Scientist: The target is a phosphate transport regulator from Bacteroidota, possibly just one domain of it: MILQKLKSWILPKEINFFNALVQQSLQTQYIIEALGNFYVGNTPKNQDALLGLIAGAKKSYSANLKELNATFITPIDKEAISREHNQLYWVTLSVKHLMVEIDTYQIYNLIEYSKLFDLLQQQMEQLTEGFKKLEAKQYEDVLKNIDQIIHLGNDLIKAYANALALLFKEQDMPHVLMHKEILSQLKEISKRIHICANLLEDIIFKIN

The starting nanobody, numbered sequentially along its chain, is: EVQLVESGGGLVQAGGSLRLSCVASGIGASVDGMAWYRQPPGNERDWVATIIVKFKYYADSVKGRFTVSRDNAKNTLYLQMNSLEPEDTATYYCWDIKKNIWGQGTLVTVSS

Predicted complex (target, then binder):
């Protein structure tokens, strides 16, 4: 009887909290897609569009934390949910940091690193699917998405190492140093996505 | 596989309104993450507006005048343009952010 009353009070809010993770993950996914399309694809460069997406993600992050703090009963501890929102926002921040560097270095495209951008997009897509399955209570299927994120991250490390090896053969040292920093920031984005996957796995264990 | 087709462009007097449409068709078509761009004559494409599910973003030059929206049942993206000015003259394109697919564009001409 108490569990049924708690479930009726929590169920709409439980759906809201996991749906909020799905929605923030979708925003983050579109930021990663737009990043690749802006610097690798033939999409006209327009910083305002990408900065607008990033600002929107900050608004969503702040609103999600406020709603979480205003709630007395949650399906799992609030810290697990808030850490996930925070790390999703750090993925967004790492994109912003990369944009600042690319603009400062006056680099107009990164098509030579298209495989790294493609792997980031795949990792982020898998993370969003993991959150959707969490909301749908398909917990065993979430673990498959987490495994895929890790596998794609390993592929990104290989692509990163290969890109560095080619870069170190060049003799223009300012170019080498600028591109090494850019590659490091792409790897950082992948690391942030991996952290989100680890936190998602922790949520799955807490539900069990 | 997915195609985007813009429509609704035309000639309008300054201060007027137009509504543009972008229909997504083909297997896997959706309008969940879409943007509008415009290319003024002799210039590069400029960002106008973006819609991601519930989230809407606008360039400063169109805030308060333009509204982006979508109809999932029709796989259609809209751009409502009010208080049009001659500087809004451009070819308007829709863009699927995730699939990186562009429409063919629709011309909007705003006369004085």
């Amino acid at each position: 009887m108490i569990l049924q009353k708690l479930k009726s009070w929590i169920l709409p809010k439980e759906i809201n909290f996991f749906n909020a993770l799905v929605q923030q993950s979708l925003q983050t996914q579109y930021i990663i897609e737009a990043l690749g399309n802006f610097y690798v694809g033939n999409t006209p460069k327009n910083q305002d569009a990408l900065l607008g997406l990033i600002a929107g993600a900050k608004k969503s992050y702040s609103a999600n934390l406020k709603e979480l703090n205003a709630t007395f009963i949650t399906p799992i501890d609030k810290e697990a949910i808030s850490r996930e929102h925070n790390q999703l926002y750090w993925v967004t921040l790492s994109v912003k940091h990369l944009m600042v560097e690319i603009d400062t270095y006056q680099i107009y495209n990164l098509i030579e690193y298209s495989k790294l951008f493609d792997l980031l997009q795949q990792q982020m897509e898998q993370l969003t699917e993991g959150f959707k399955k969490l909301e749908a209570k398909q917990y065993e299927d979430v673990l498959k998405n987490i495994d895929q994120i890790i596998h794609l991250g390993n592929d990104l490390i290989k692509a990163y190492a290969n890109a560095l090896a080619l870069l170190f053969k060049e003799q223009d040292m300012p170019h080498v140093l600028m591109h090494k920093e850019i590659l490091s920031q792409l790897k950082e984005i992948s690391k942030r996505i991996h952290i989100c996957a680890n936190l998602l796995e922790d949520i799955i264990f807490k539900i069990n | 596989e997915v195609q985007l087709v813009e429509s609704g462009g035309g000639l309008v007097q300054a201060g007027g309104s137009l509504r543009l449409s972008c229909v997504a068709s083909g297997i896997g078509a959706s309008v969940d993450g879409m943007a509008w761009y415009r290319q003024p004559p002799g210039n590069e494409r400029d960002w106008v507006a973006t819609i991601i599910v519930k989230f809407k973003y606008y360039a400063d030059s169109v805030k308060g005048r333009f509204t982006v929206s979508r109809d999932n049942a029709k796989n259609t993206l809209y751009l409502q343009m009010n208080s049009l000015e001659p500087e809004d003259t451009a070819t308007y394109y829709c863009w699927d952010i995730k699939k990186n697919i562009w429409g063919q564009g629709t011309l909007v001409t705003v006369s004085s």

All structures and effects discussed here come from computation, and none was measured in an experiment.

The first round is D32Y, in the binder's CDR1, where the aspartate just grazes the target's Y30. What happens?

Colleague: Predicted affinity decreases sharply against the starting design, which stays our reference. The mutant has no reliable placement on the target. Perhaps the ring is too bulky here, but the aspartate's faint contact explains little.

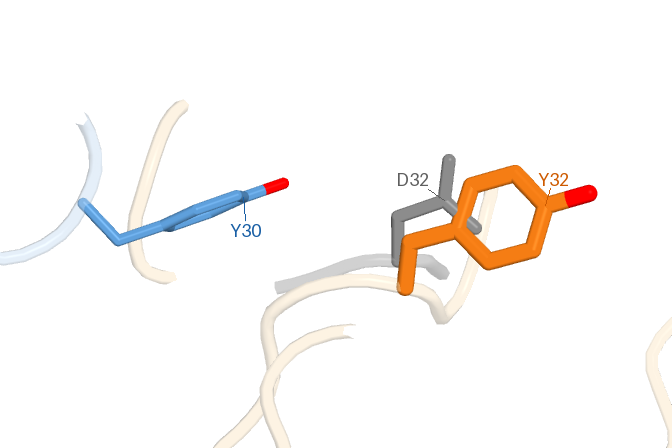
D32Y beside the target's Y30, with the old side chain in gray, the new one in orange and target residues in blue. The close-ups each come from a single predicted structure, whose polar contacts are dashed; the text counts only contacts that most of the models share.

Scientist: What about N100L in CDR3? The asparagine rests against the target's N37 and hydrogen-bonds to its T43.

Colleague: That gives a large predicted loss, with no trustworthy bound structure. Leucine's bulky, nonpolar end may fit badly beside these polar residues.

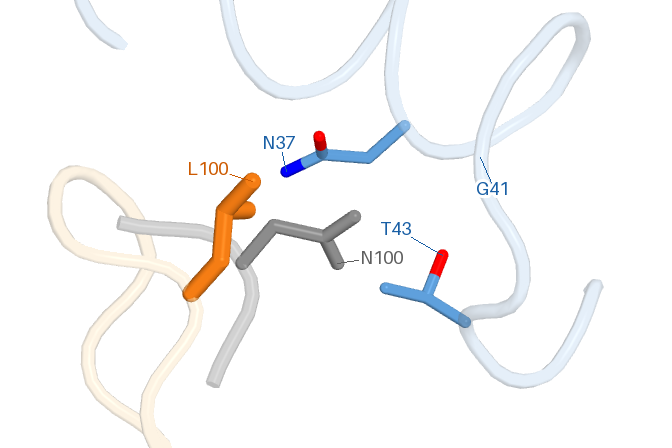
N100L with the target's N37, G41 and T43.

Scientist: In CDR2, the binder's V53 only brushes the target's Q23 and L26. How does V53A fare?

Colleague: It is predicted to strengthen binding, and becomes the reference. Although smaller, the alanine packs against the target's L26. Removing valine's branches may let the loop settle closer to the helix.

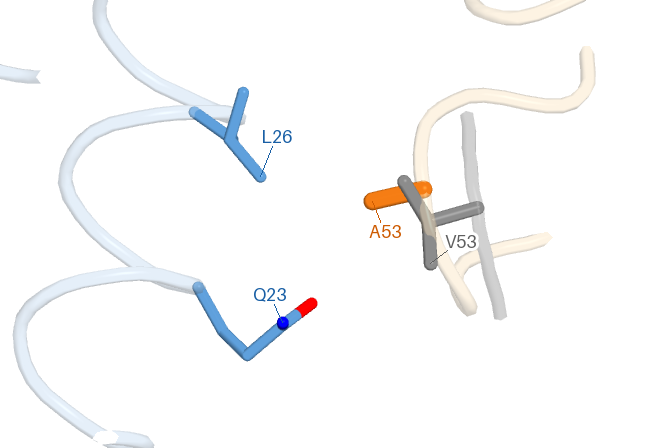
V53A with the target's Q23 and L26.

Scientist: And N100T, replacing the asparagine that meets the target's N37 and T43?

Colleague: Predicted affinity increases greatly, so the reference now carries V53A and N100T. The threonine hardly reaches the target's N37 and makes no hydrogen bond to T43, while the binder's Y57 loses contact with the target's G56. The contacts don't explain the gain. A compact residue may simply suit this loop better than asparagine or leucine.

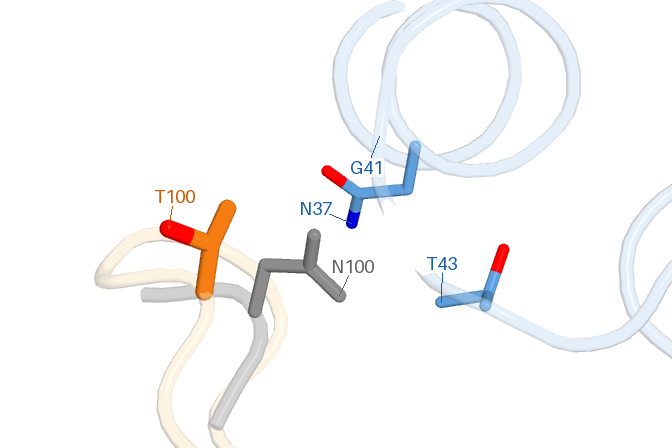
N100T with the target's N37, G41 and T43.

Scientist: What does F55L do? That CDR2 phenylalanine lies against the target's Q23 and Q27.

Colleague: It is predicted to weaken binding severely, and the complex can't be modelled with confidence. Leucine is still hydrophobic, but probably can't replace the broad, flat face that a ring offers to glutamine side chains.

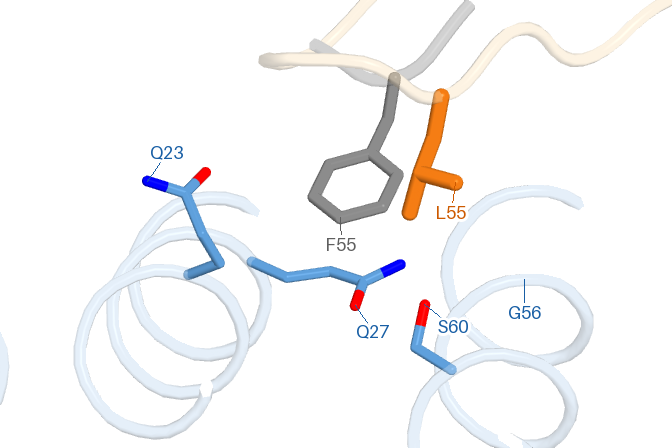
F55L with the target's Q23, Q27, G56 and S60.

Scientist: Nearby, the binder's I52 packs against the target's Y30 and L53. What comes of I52L?

Colleague: A steep predicted loss, with no dependable docking position. Leucine is the same size as isoleucine but branches one carbon farther out, which suggests that this hydrophobic patch is sensitive to shape.

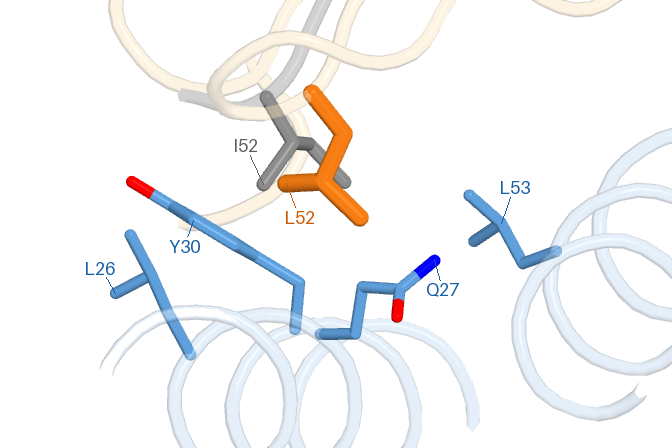
I52L with the target's L26, Q27, Y30 and L53.

Scientist: Then Y57H, also in CDR2. The tyrosine hydrogen-bonds to the target's Q27 and covers its G52 and L53.

Colleague: Predicted affinity falls a long way. Histidine keeps the packing against both G52 and L53, but the bond to Q27 disappears. The shorter side chain presumably can't put a polar group where tyrosine holds its hydroxyl.

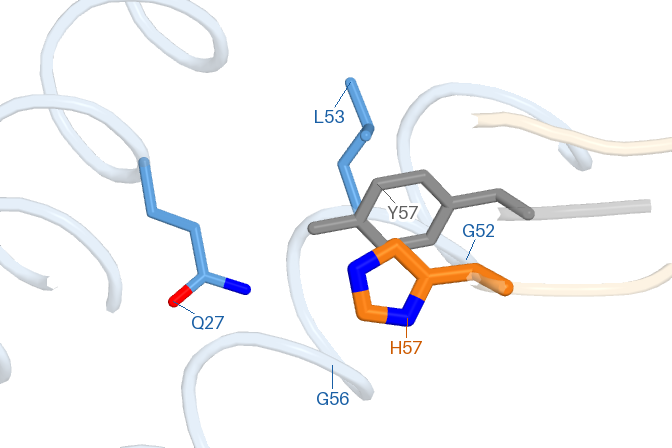
Y57H with the target's Q27, G52, L53 and G56.

Scientist: The binder's G33, in CDR1, makes a backbone hydrogen bond to the target's Y30. What is the result of G33M?

Colleague: Binding is predicted to be much weaker, and no convincing complex emerges. With the backbone so close to the target, there may be no room for a side chain this long.

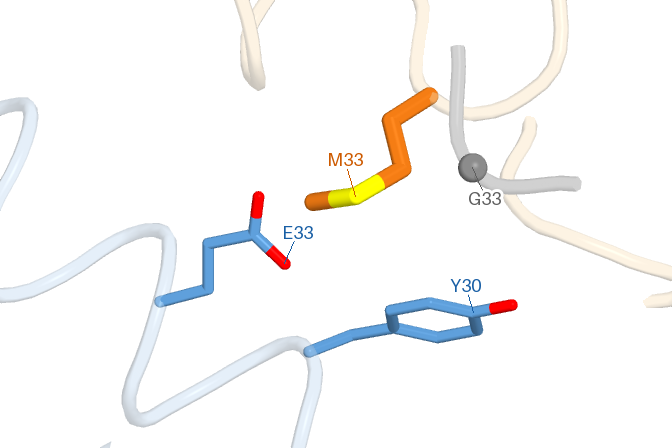
G33M with the target's Y30 and E33.

Scientist: How about A53F? In the current reference, that alanine makes only glancing contact with the target's Q23 and L26.

Colleague: The predicted loss is large, and the binder's placement becomes uncertain. Since alanine outperforms valine, a phenyl ring probably crowds a spot that is already tight.

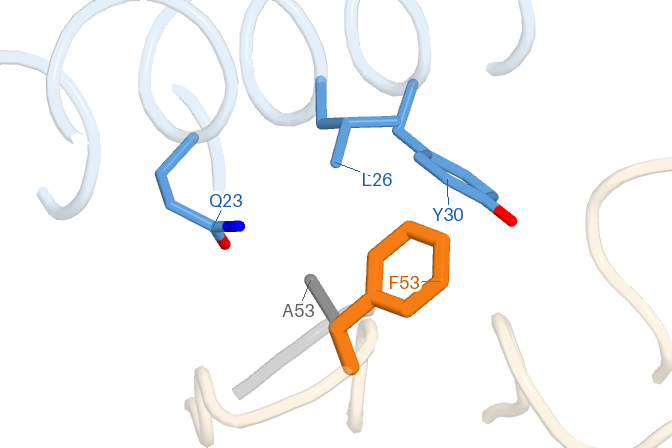
A53F with the target's Q23, L26 and Y30.

Scientist: At the base of CDR3, W95 leans on the target's N37 and T43. Where does W95Y leave us?

Colleague: With a predicted gain, so it joins V53A and N100T in the reference. Tyrosine still packs against the target's T43 and now hydrogen-bonds to N37. An aromatic ring tipped with a hydroxyl seems well matched to this polar patch.

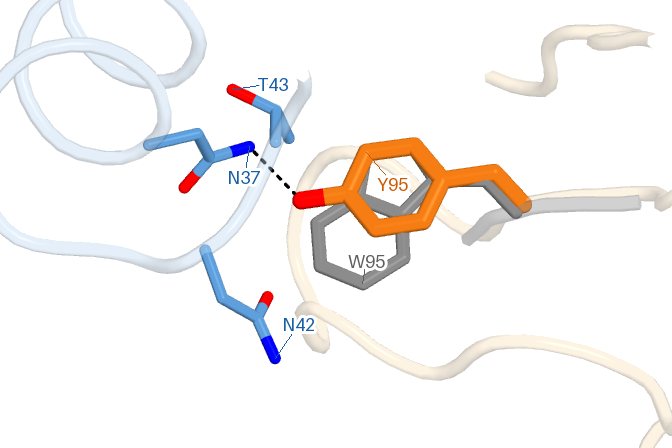
W95Y with the target's N37, N42 and T43.

Scientist: Next comes K98Q in CDR3. The lysine lies along the target's E33 and forms a salt bridge with its E125.

Colleague: Predicted affinity decreases steeply, leaving no credible bound arrangement. Glutamine is polar but neutral and shorter, so it cannot form the salt bridge. That positive charge likely matters beside the target's glutamates.

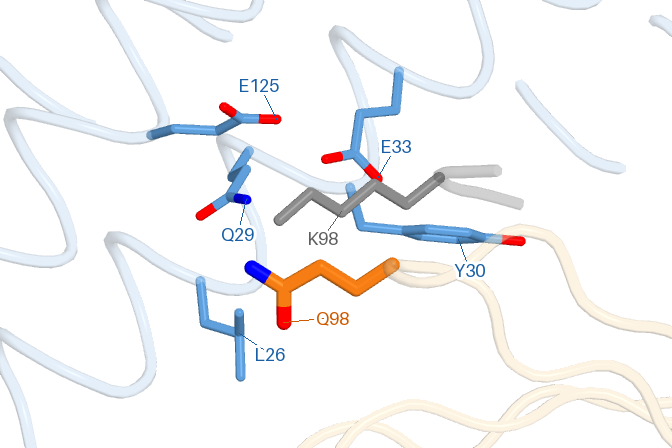
K98Q with the target's L26, Q29, Y30, E33 and E125.

Scientist: What happens with G33L, at the glycine whose backbone bonds to the target's Y30?

Colleague: The mutation is predicted to weaken binding greatly, and the binding position is unresolved. Like methionine, leucine may obstruct the close approach that the backbone bond needs.

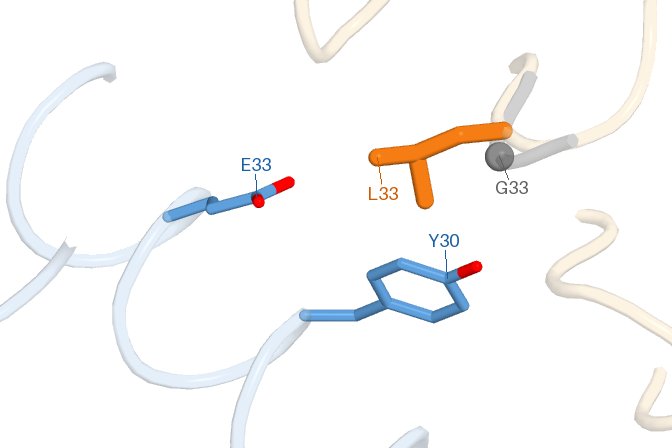
G33L with the target's Y30 and E33.

Scientist: The binder's T100 makes only faint contact with the target's N37. What does T100P change?

Colleague: Predicted affinity is about level, and the reference keeps threonine. Proline packs against the target's N37 without a clear benefit. It has no hydroxyl, so compactness may matter more here than side-chain hydrogen bonding.

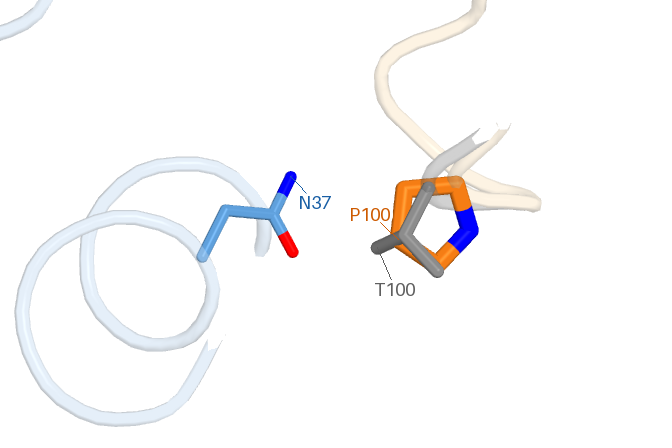
T100P with the target's N37.

Scientist: And G33Y, putting an aromatic ring on the residue that hydrogen-bonds to the target's Y30?

Colleague: That brings a heavy predicted loss, without a reliable model of the complex. Flexible, branched and aromatic replacements all fare alike. The likely cause is lack of space, or a backbone shape that glycine adopts more easily.

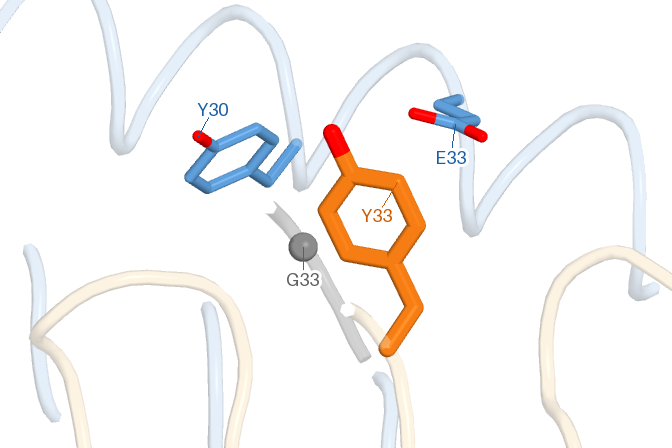
G33Y with the target's Y30 and E33.

Scientist: What about A53L, where the alanine skims the target's Q23 and L26?

Colleague: Predicted affinity drops substantially. Leucine does pack against the target's L26, but the binder's K54 loses contact with the target's Q23, and its K98 loses the salt bridge to E125. The extra bulk may shift the binder, so that a local contact comes at the expense of others.

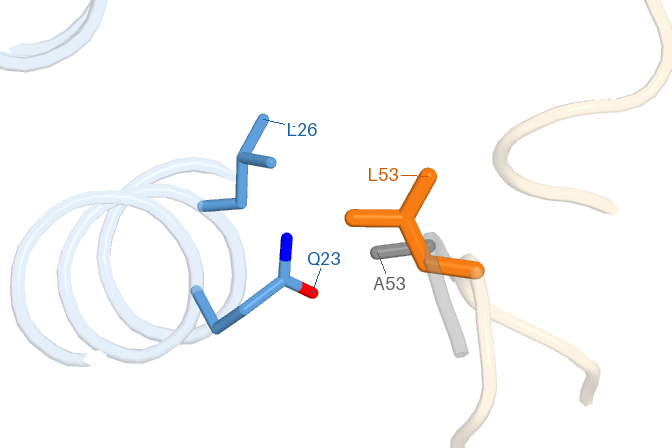
A53L with the target's Q23 and L26.

Scientist: How does I52M do, replacing the isoleucine that sits against the target's Y30 and L53?

Colleague: It is predicted to weaken binding drastically, and the binder can't be placed with any certainty. Neither methionine nor leucine substitutes for isoleucine, so branching right next to the backbone may be what fits this patch.

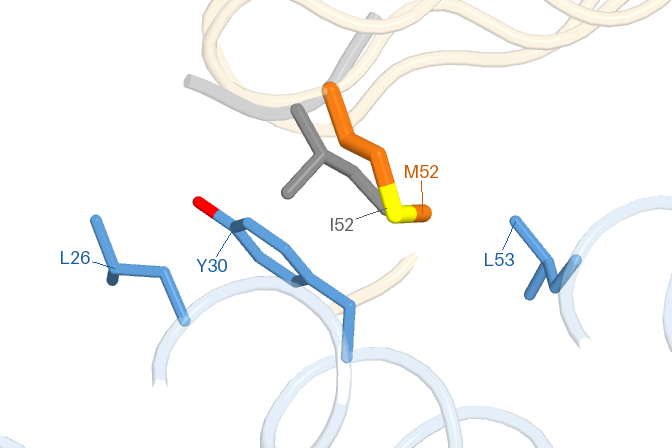
I52M with the target's L26, Y30 and L53.

Scientist: Which design comes out best overall?

Colleague: The one carrying V53A, W95Y and N100T, with a large predicted gain over the start and a confidently modelled interface. Its sequence is: EVQLVESGGGLVQAGGSLRLSCVASGIGASVDGMAWYRQPPGNERDWVATIIAKFKYYADSVKGRFTVSRDNAKNTLYLQMNSLEPEDTATYYCYDIKKTIWGQGTLVTVSS

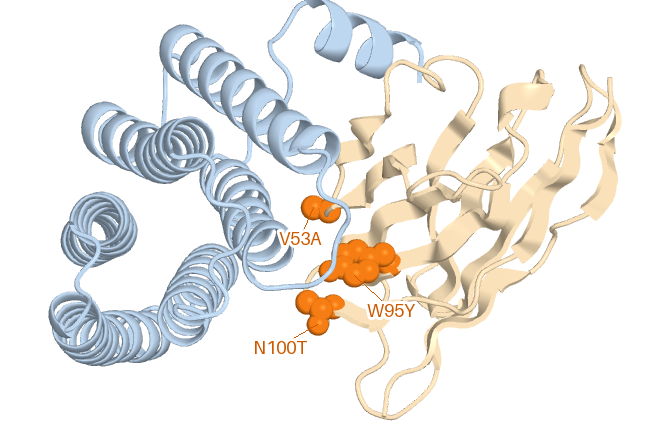
The whole final complex, with the target in pale blue, the binder in pale orange and the side chains that differ from the start as orange spheres.

Scientist: So what does this target want from a binder?

Colleague: The predictions favor a close fit to its helices. In CDR2, that means isoleucine at 52 against the target's Y30 and L53, phenylalanine at 55 against Q23 and Q27, and tyrosine at 57, long enough to hydrogen-bond to Q27. In CDR3, they favor tyrosine at 95, bonding to the target's N37, and a positive lysine at 98, paired with E125.

Other binder positions do best small: glycine at 33, alanine at 53, and threonine or proline at 100. The binder's I97 also packs against the target's Y30 and makes a backbone hydrogen bond to N37. Its framework residues Y37, R45, W47 and W102 together cover the target's T43, P44, D48 and A49, though no round tests these residues or I97.

The predictions argue against adding bulk at binder positions 32, 33, 53 and 100, removing the charge at 98, or assuming that a similar side chain will serve at 52, 55 or 57.